Q: What surface of the target does this binder cover?

A: The target is a bacterial BrnT family toxin, and the surface in question spans several strands, the loops beside them and a helical edge. The binder is a nanobody. All structures and effects on binding here are computed, not measured.

Q: Here is the target: MKFEWDEEKNKTNQIKYGISFDVAREIFDDPFTLSFLDERFNYLEERWISIGQSKNDKIIVVAHLFYNEKGEEIIRIISARKATQKERKAYEKI

And the starting nanobody, numbered sequentially rather than by antibody convention: EVQLVESGGGLVQPGGSLRLSCAASGFNLGDYDMSWVRQAPGKGLEWVAVIFDETDRTDYVDSVKGRFTISRDNAKKSLYLQMNSLRAEDTAVYYCARLDDFSITLSESAIDVRGQGTLVTVSS

Co-folded model of the target and the binder:
């Protein structure tokens, strides 16, 4: 599994939400991460919202694509923020 | 400092056409999913069209498919809605909307930023 992102979006995300995409990717090492498929639109690649824990115990919500390219699974990070209190409680009840 | 300003609304006869424009400032337009939503008199908000930041794909509510076209020009920081074959039921205030990156529903809570709206009246 590989991770990718737009570096300009990474910089903007740090200004807007205080989360780097390097920190956001850490949630994908969490075996209890919750992932929800975004079905609002007829997306070409799968778009997901994932909620998981970073190494420093933050609960982070990550918007990302998931797709396969040349036999390799790729997560493309779009945006990331801290979980709300409701989202954190939902995550913690697993 | 984030703003969206709609223009291009007006009075038009049934079967007519209008082109709505939305000027964005304070952010990179291409970094977000963008949408046109509308509110008919006495009704709630209805999403009309969406353009996705990652693929430039578009989608439309069924009632406007084949008649409306969403597009954007990231260099001019502008979003557009070309409306053809207008009908009386298209009468509404049309809003340009920046969608929240983290919502999985099409509700008012999915809208991160919207403008003041531009009125489209389709009447004989």
């Amino acid at each position: 599994m590989k991770f990718e992102w737009d570096e300009e979006k990474n910089k903007t995300n740090q200004i807007k939400y205080g989360i780097s995409f390097d920190v956001a990717r850490e949630i994908f090492d969490d075996p209890f991460t919750l992932s929800f498929l975004d079905e609002r639109f007829n997306y070409l690649e799968e778009r997901w919202i994932s909620i998981g824990q970073s190494k420093n115990d933050k609960i982070i919500v990550v918007a990302h694509l998931f797709y396969n390219e040349k036999g390799e699974e790729i997560i493309r990070i779009i945006s990331a923020r801290k979980a709300t209190q409701k989202e954190r409680k939902a995550y913690e009840k697993i | 400092e984030v703003q969206l300003v709609e223009s291009g609304g007006g009075l038009v006869q049934p079967g007519g056409s209008l082109r709505l424009s939305c000027a964005a400032s304070g952010f990179n337009l291409g970094d977000y999913d963008m949408s046109w939503v509308r509110q008919a008199p006495g009704k709630g908000l209805e999403w009309v069209a969406v353009i996705f930041d990652e693929t430039d794909r578009t989608d439309y509510v069924d009632s406007v498919k084949g008649r409306f076209t969403i597009s954007r020009d990231n260099a001019k920081k502008s979003l557009y809605l070309q409306m053809n074959s207008l009908r009386a039921e298209d009468t509404a205030v049309y809003y340009c909307a920046r969608l929240d990156d983290f919502s999985i529903t099409l509700s008012e809570s999915a809208i991160d930023v919207r403008g003041q709206g531009t009125l489209v009246t389709v009447s004989s």

In which direction do the binder replacements Asp59 to Lys in CDR2, with Phe102 to Leu and Leu106 to Ile in CDR3, push binding?

A: The starting design has no reliable placement on the target, so its contacts are unknown. The predicted push is downward. This candidate cannot be placed either, leaving the cause open.

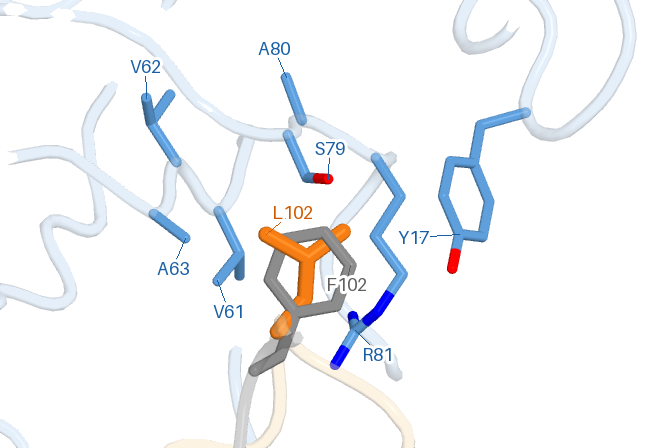
Phe102 to Leu near target Tyr17, Val61 and Ala63, with the old side chain gray, the new one orange and target residues blue. Throughout, dashed lines are the polar contacts of just the one model drawn; the text goes by what most predictions agree on, which may be fewer bonds.

Q: Would Arg57 to Lys, in CDR2, bind more weakly than the start, or more strongly?

A: Probably neither; they are predicted to be roughly equal, so the start stays. Lys57 keeps the positive charge, rests against target Leu44 and forms a salt bridge with Glu45.

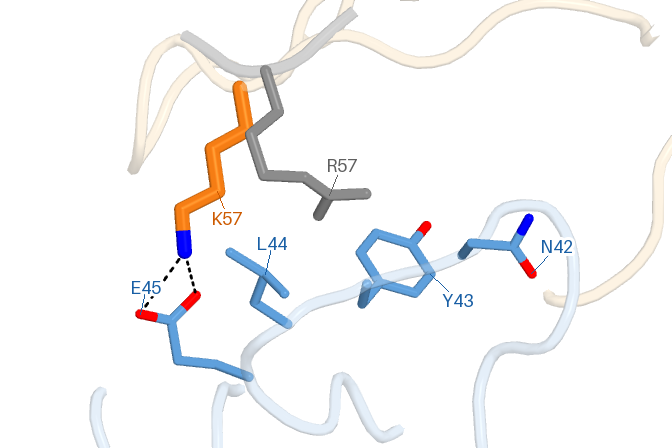
Arg57 to Lys beside target Leu44 and Glu45.

Q: Might Tyr32 to Gln in CDR1, with Leu99 to Tyr and Asp112 to Trp in CDR3, make a weaker binder?

A: Yes, a weaker one is predicted. Without a dependable model of the complex, no single replacement can be blamed.

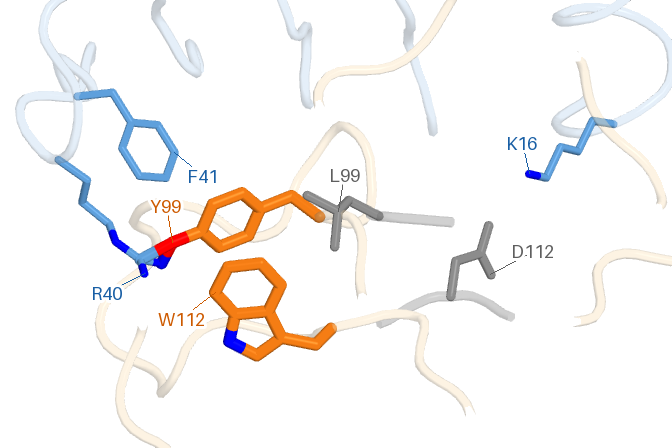
Leu99 to Tyr and Asp112 to Trp, with target Lys16, Arg40 and Phe41.

Q: Is Phe102 to Ile alone stronger or weaker than the start?

A: Weaker, by prediction, and its placement stays uncertain. Isoleucine is also hydrophobic, so the ring's size or flat shape may matter.

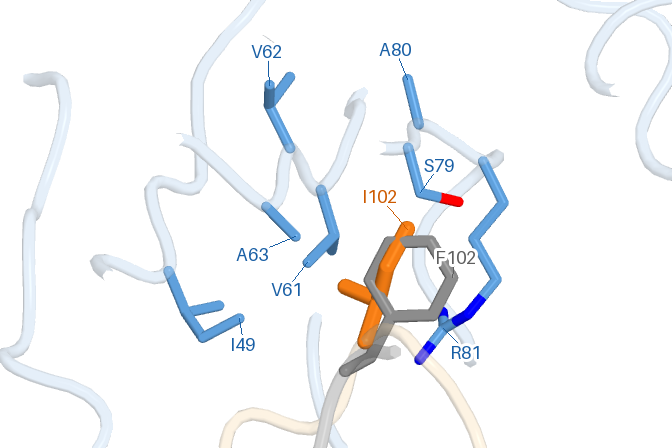
Phe102 to Ile near target Ile49, Val61 and Ala63.

Q: Which way do Phe102 to Met and Ile104 to Lys, both in CDR3, push binding?

A: Downward, as computed. The candidate gives up a ring and adds a charge, but there are no trustworthy contacts to explain the drop.

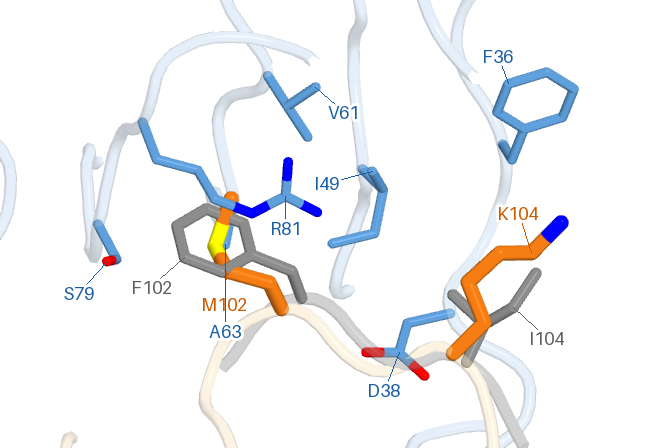
Phe102 to Met and Ile104 to Lys, with target Phe36, Asp38 and Val61.

Q: Would Phe102 to Asp bind more weakly or more strongly?

A: More weakly, the prediction says, again with no settled placement. Every candidate lacking Phe102 has fallen behind, suggesting that its aromatic ring is useful.

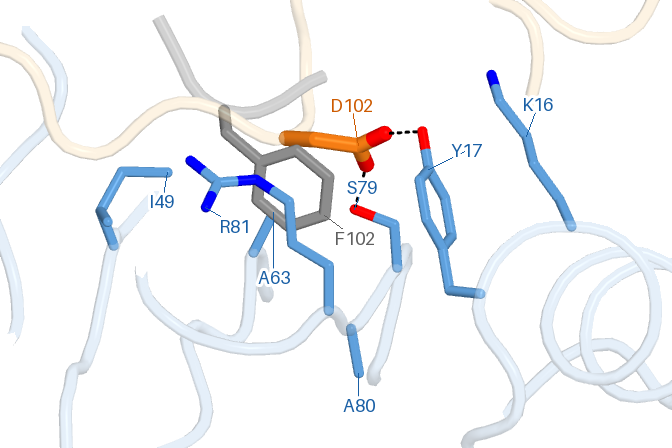
Phe102 to Asp near target Tyr17, Ala63 and Arg81.

Q: I wonder whether Phe52 to Ala with Glu54 to Phe, in CDR2, weakens the binder.

A: It is predicted to be stronger, in fact, and becomes the best design so far. Phe54 lies against target Leu65 and Arg76, while Ala52 only grazes target Tyr43. The new ring may cover nonpolar surface, and alanine may make room, but their effects cannot be separated.

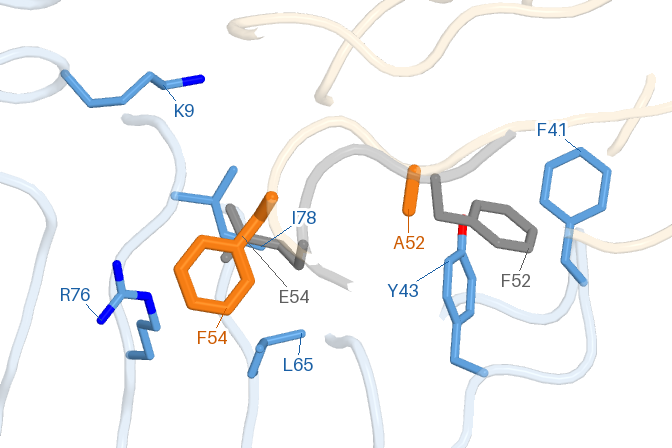
Glu54 to Phe and Phe52 to Ala, with target Tyr43, Leu65 and Arg76.

Q: On that design, is Asp31 to Leu in CDR1, with Phe54 to Asp and Ile104 to Leu, stronger or weaker?

A: Asp31 has a backbone hydrogen bond to target Lys9, and Phe54 covers Leu65 and Arg76. Ile104 touches target Asp38 and Ile49 and pairs backbones with Glu39 and Arg40. The candidate is predicted to be about on par and is not kept.

Leu31 meets target Asp6, Glu8 and Lys9, Asp54 forms a salt bridge with Arg76, and Leu104 keeps the packing without the backbone bonds. Gains and losses may cancel.

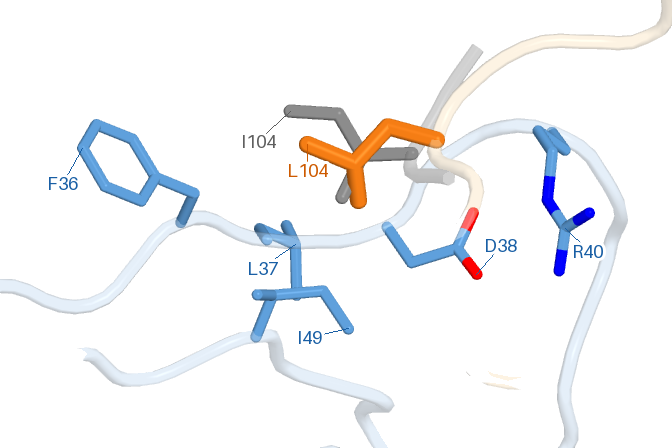
Ile104 to Leu beside target Asp38, Arg40 and Ile49.

Q: In which direction does Leu106 to Gly push binding?

A: Leu106 rests on target Arg40 and Phe41, and the predicted direction is downward. Gly106 hardly reaches Arg40, and binder Ile104 loses its backbone bonds. Glycine probably both removes packing and loosens the loop.

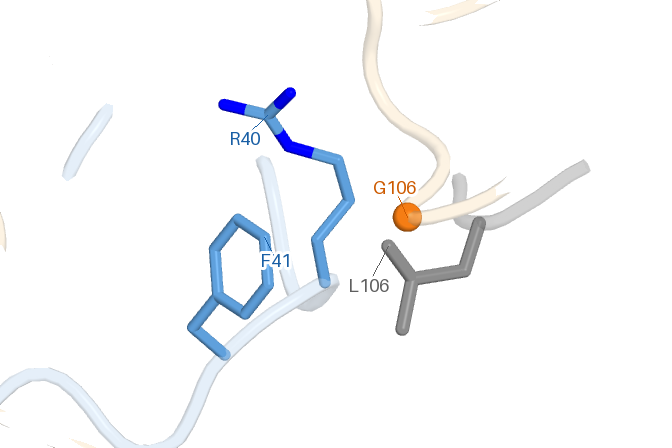
Leu106 to Gly beside target Arg40 and Phe41.

Q: Would Asp31 to Phe with Leu106 to Gln bind more weakly or more strongly?

A: The old residues touch target Lys9 and the Arg40 and Phe41 pair, respectively. Roughly equal binding is expected, so neither replacement is kept. Phe31 retains the bond to Lys9 and adds packing on Asp6 and Glu8. Gln106 still covers the pair and hydrogen bonds to the Arg40 backbone, so reach may matter more there than hydrophobicity.

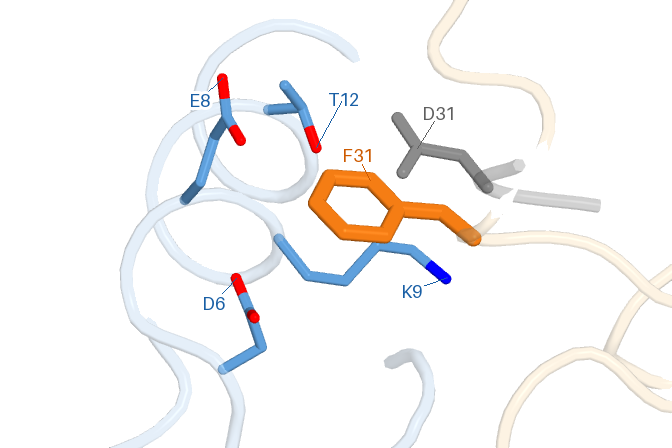
Asp31 to Phe beside target Asp6, Glu8 and Lys9.

Q: Can you tell me if Asp31 to Phe, Arg57 to Pro and Ile104 to Leu together weaken binding?

A: Asp31 and Ile104 sit as before, while Arg57 touches target Leu44 and forms a salt bridge with Glu45. The prediction is stronger binding, and all three carry forward.

Phe31 spreads over target Asp6, Glu8 and Lys9. Pro57 and Leu104 keep their packing but lose the salt bridge and backbone bonds, and binder Asp112 gains a salt bridge with target Lys16. Proline may stiffen CDR2, though no candidate isolates it.

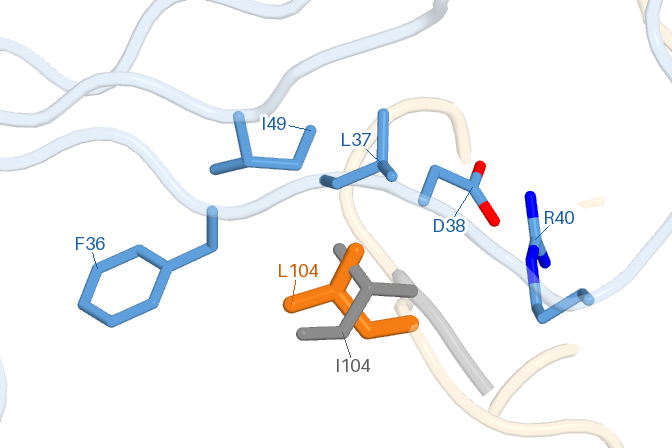
Ile104 to Leu with target Phe36, Asp38 and Ile49.

Q: Is Asp101 to Glu, in CDR3, stronger or weaker than the best design so far?

A: Asp101 touches and hydrogen bonds to target Ser79. The candidate is predicted to be stronger and is kept. Glu101 holds Ser79 and adds a salt bridge with target Lys9, which loses its bonds to binder Phe31 and Asp53. The extra carbon probably lets one carboxylate reach both partners.

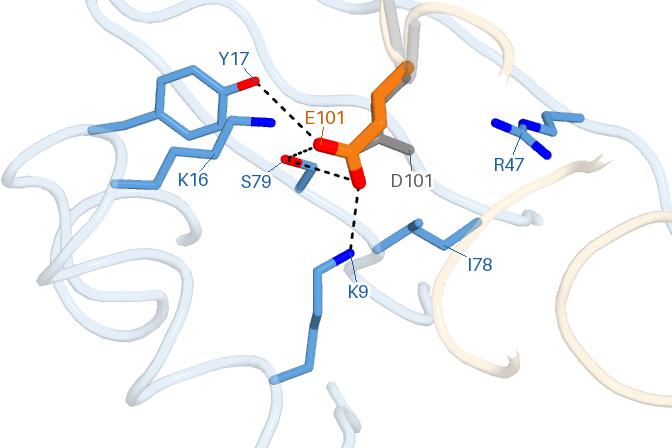
Asp101 to Glu with target Lys9 and Ser79.

Q: Where do Pro57 to Arg and Glu101 to Pro push binding?

A: Pro57 touches target Leu44, and Glu101 links Lys9 and Ser79. Predicted binding goes sharply downward. Arg57 meets Leu44 without regaining its salt bridge, and Pro101 merely rests on Ser79. Losing the polar bonds of Glu101 is a plausible cause, though either replacement could reshape its loop.

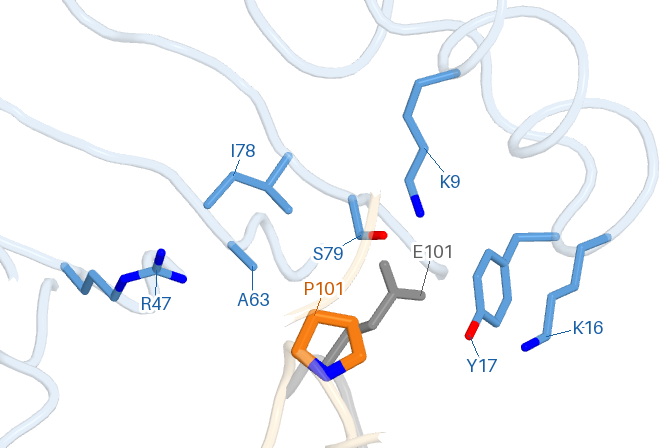
Glu101 to Pro with target Lys9, Arg47 and Ser79.

Q: Would Phe54 to Glu, with Ser103 to Ala in CDR3, bind more weakly or more strongly?

A: Phe54 covers target Leu65 and Arg76, and Ser103 makes a backbone hydrogen bond to Arg40. Much weaker binding is expected. Glu54 forms a salt bridge with Arg76 but leaves Leu65. Ala103 keeps its bond, while binder Thr105 loses its own to Arg40. Since an earlier candidate tolerates Asp54, losing the ring may not be the whole explanation.

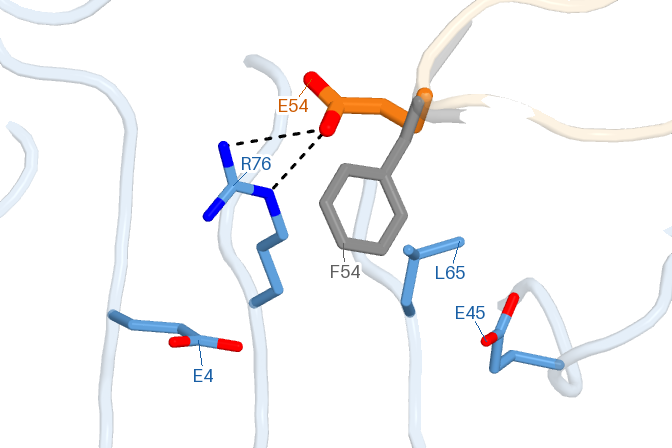
Phe54 to Glu beside target Leu65 and Arg76.

Q: Might Ser103 to Pro alone, at that bond to target Arg40, make a weaker binder?

A: Yes, far weaker by prediction. Pro103 touches target Arg40 and Ile49, but the hydrogen bond goes, as do the bond from binder Thr105 and the packing of Leu106. Proline has no amide hydrogen and restricts the backbone, which probably disrupts this whole stretch.

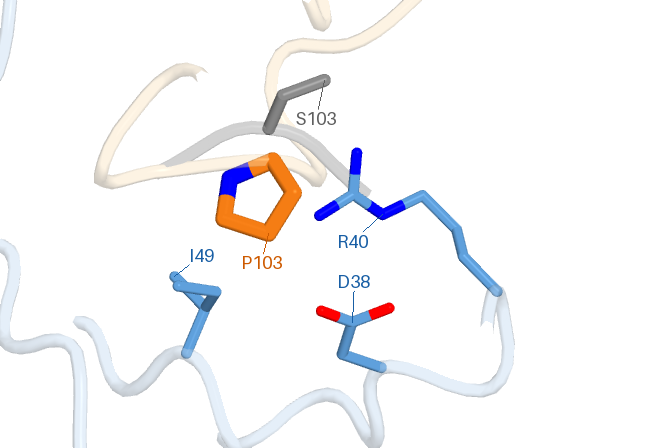
Ser103 to Pro with target Asp38, Arg40 and Ile49.

Q: Is Asp33 to Tyr in CDR1, with Thr55 to Val in CDR2, stronger or weaker?

A: Asp33 forms a salt bridge with target Arg47, and Thr55 just brushes Leu44 and Glu45. The candidate is computed to be much weaker. Tyr33 lies against target Tyr43 and Arg47, Val55 stays peripheral, and binder Trp47 and Asp59 lose contact with target Phe41. Trading a charge pair for bulk seems the likelier cause, though it is not isolated.

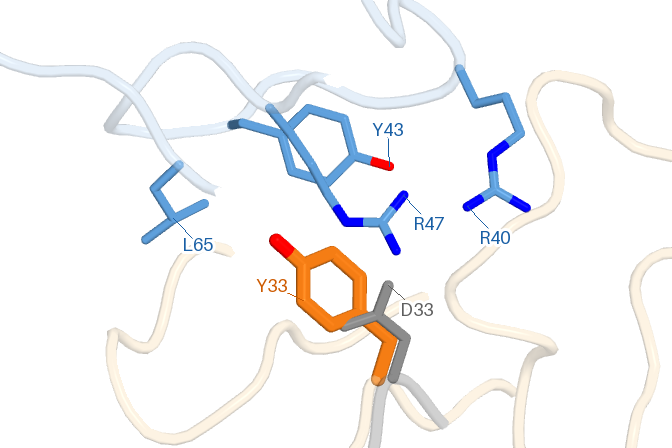
Asp33 to Tyr beside target Tyr43 and Arg47.

Q: Which design is best overall?

A: The one carrying Phe31, Ala52, Phe54, Pro57, Glu101 and Leu104. It has a confidently modelled interface and is predicted to bind far better than the start: EVQLVESGGGLVQPGGSLRLSCAASGFNLGFYDMSWVRQAPGKGLEWVAVIADFTDPTDYVDSVKGRFTISRDNAKKSLYLQMNSLRAEDTAVYYCARLDEFSLTLSESAIDVRGQGTLVTVSS

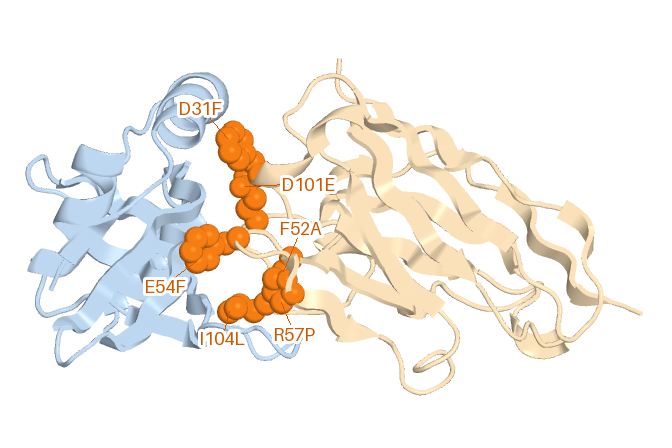
The final complex, with the target pale blue, the binder pale orange and the replaced side chains as orange spheres.

Q: What does this target want from a binder?

A: The predictions favor an aromatic ring at binder position 102, against target Tyr17, Val61, Ala63 and Ser79 through Arg81. They favor acids facing the target's positive charges: Glu101 to Lys9, Asp33 to Arg47 and Asp112 to Lys16. The target loop at Arg40 and Phe41 suits backbone bonds from binder positions 103 and 105, and a side chain with the reach of leucine or glutamine at 106.

Nonpolar packing from binder Phe31, Phe54, Pro57 and Leu104 also fits, though these arrive only in combinations. The predictions argue against replacing Phe102, against proline at 103 and glycine at 106, and, less cleanly, against proline at 101, tyrosine at 33 and Glu54 combined with Ala103.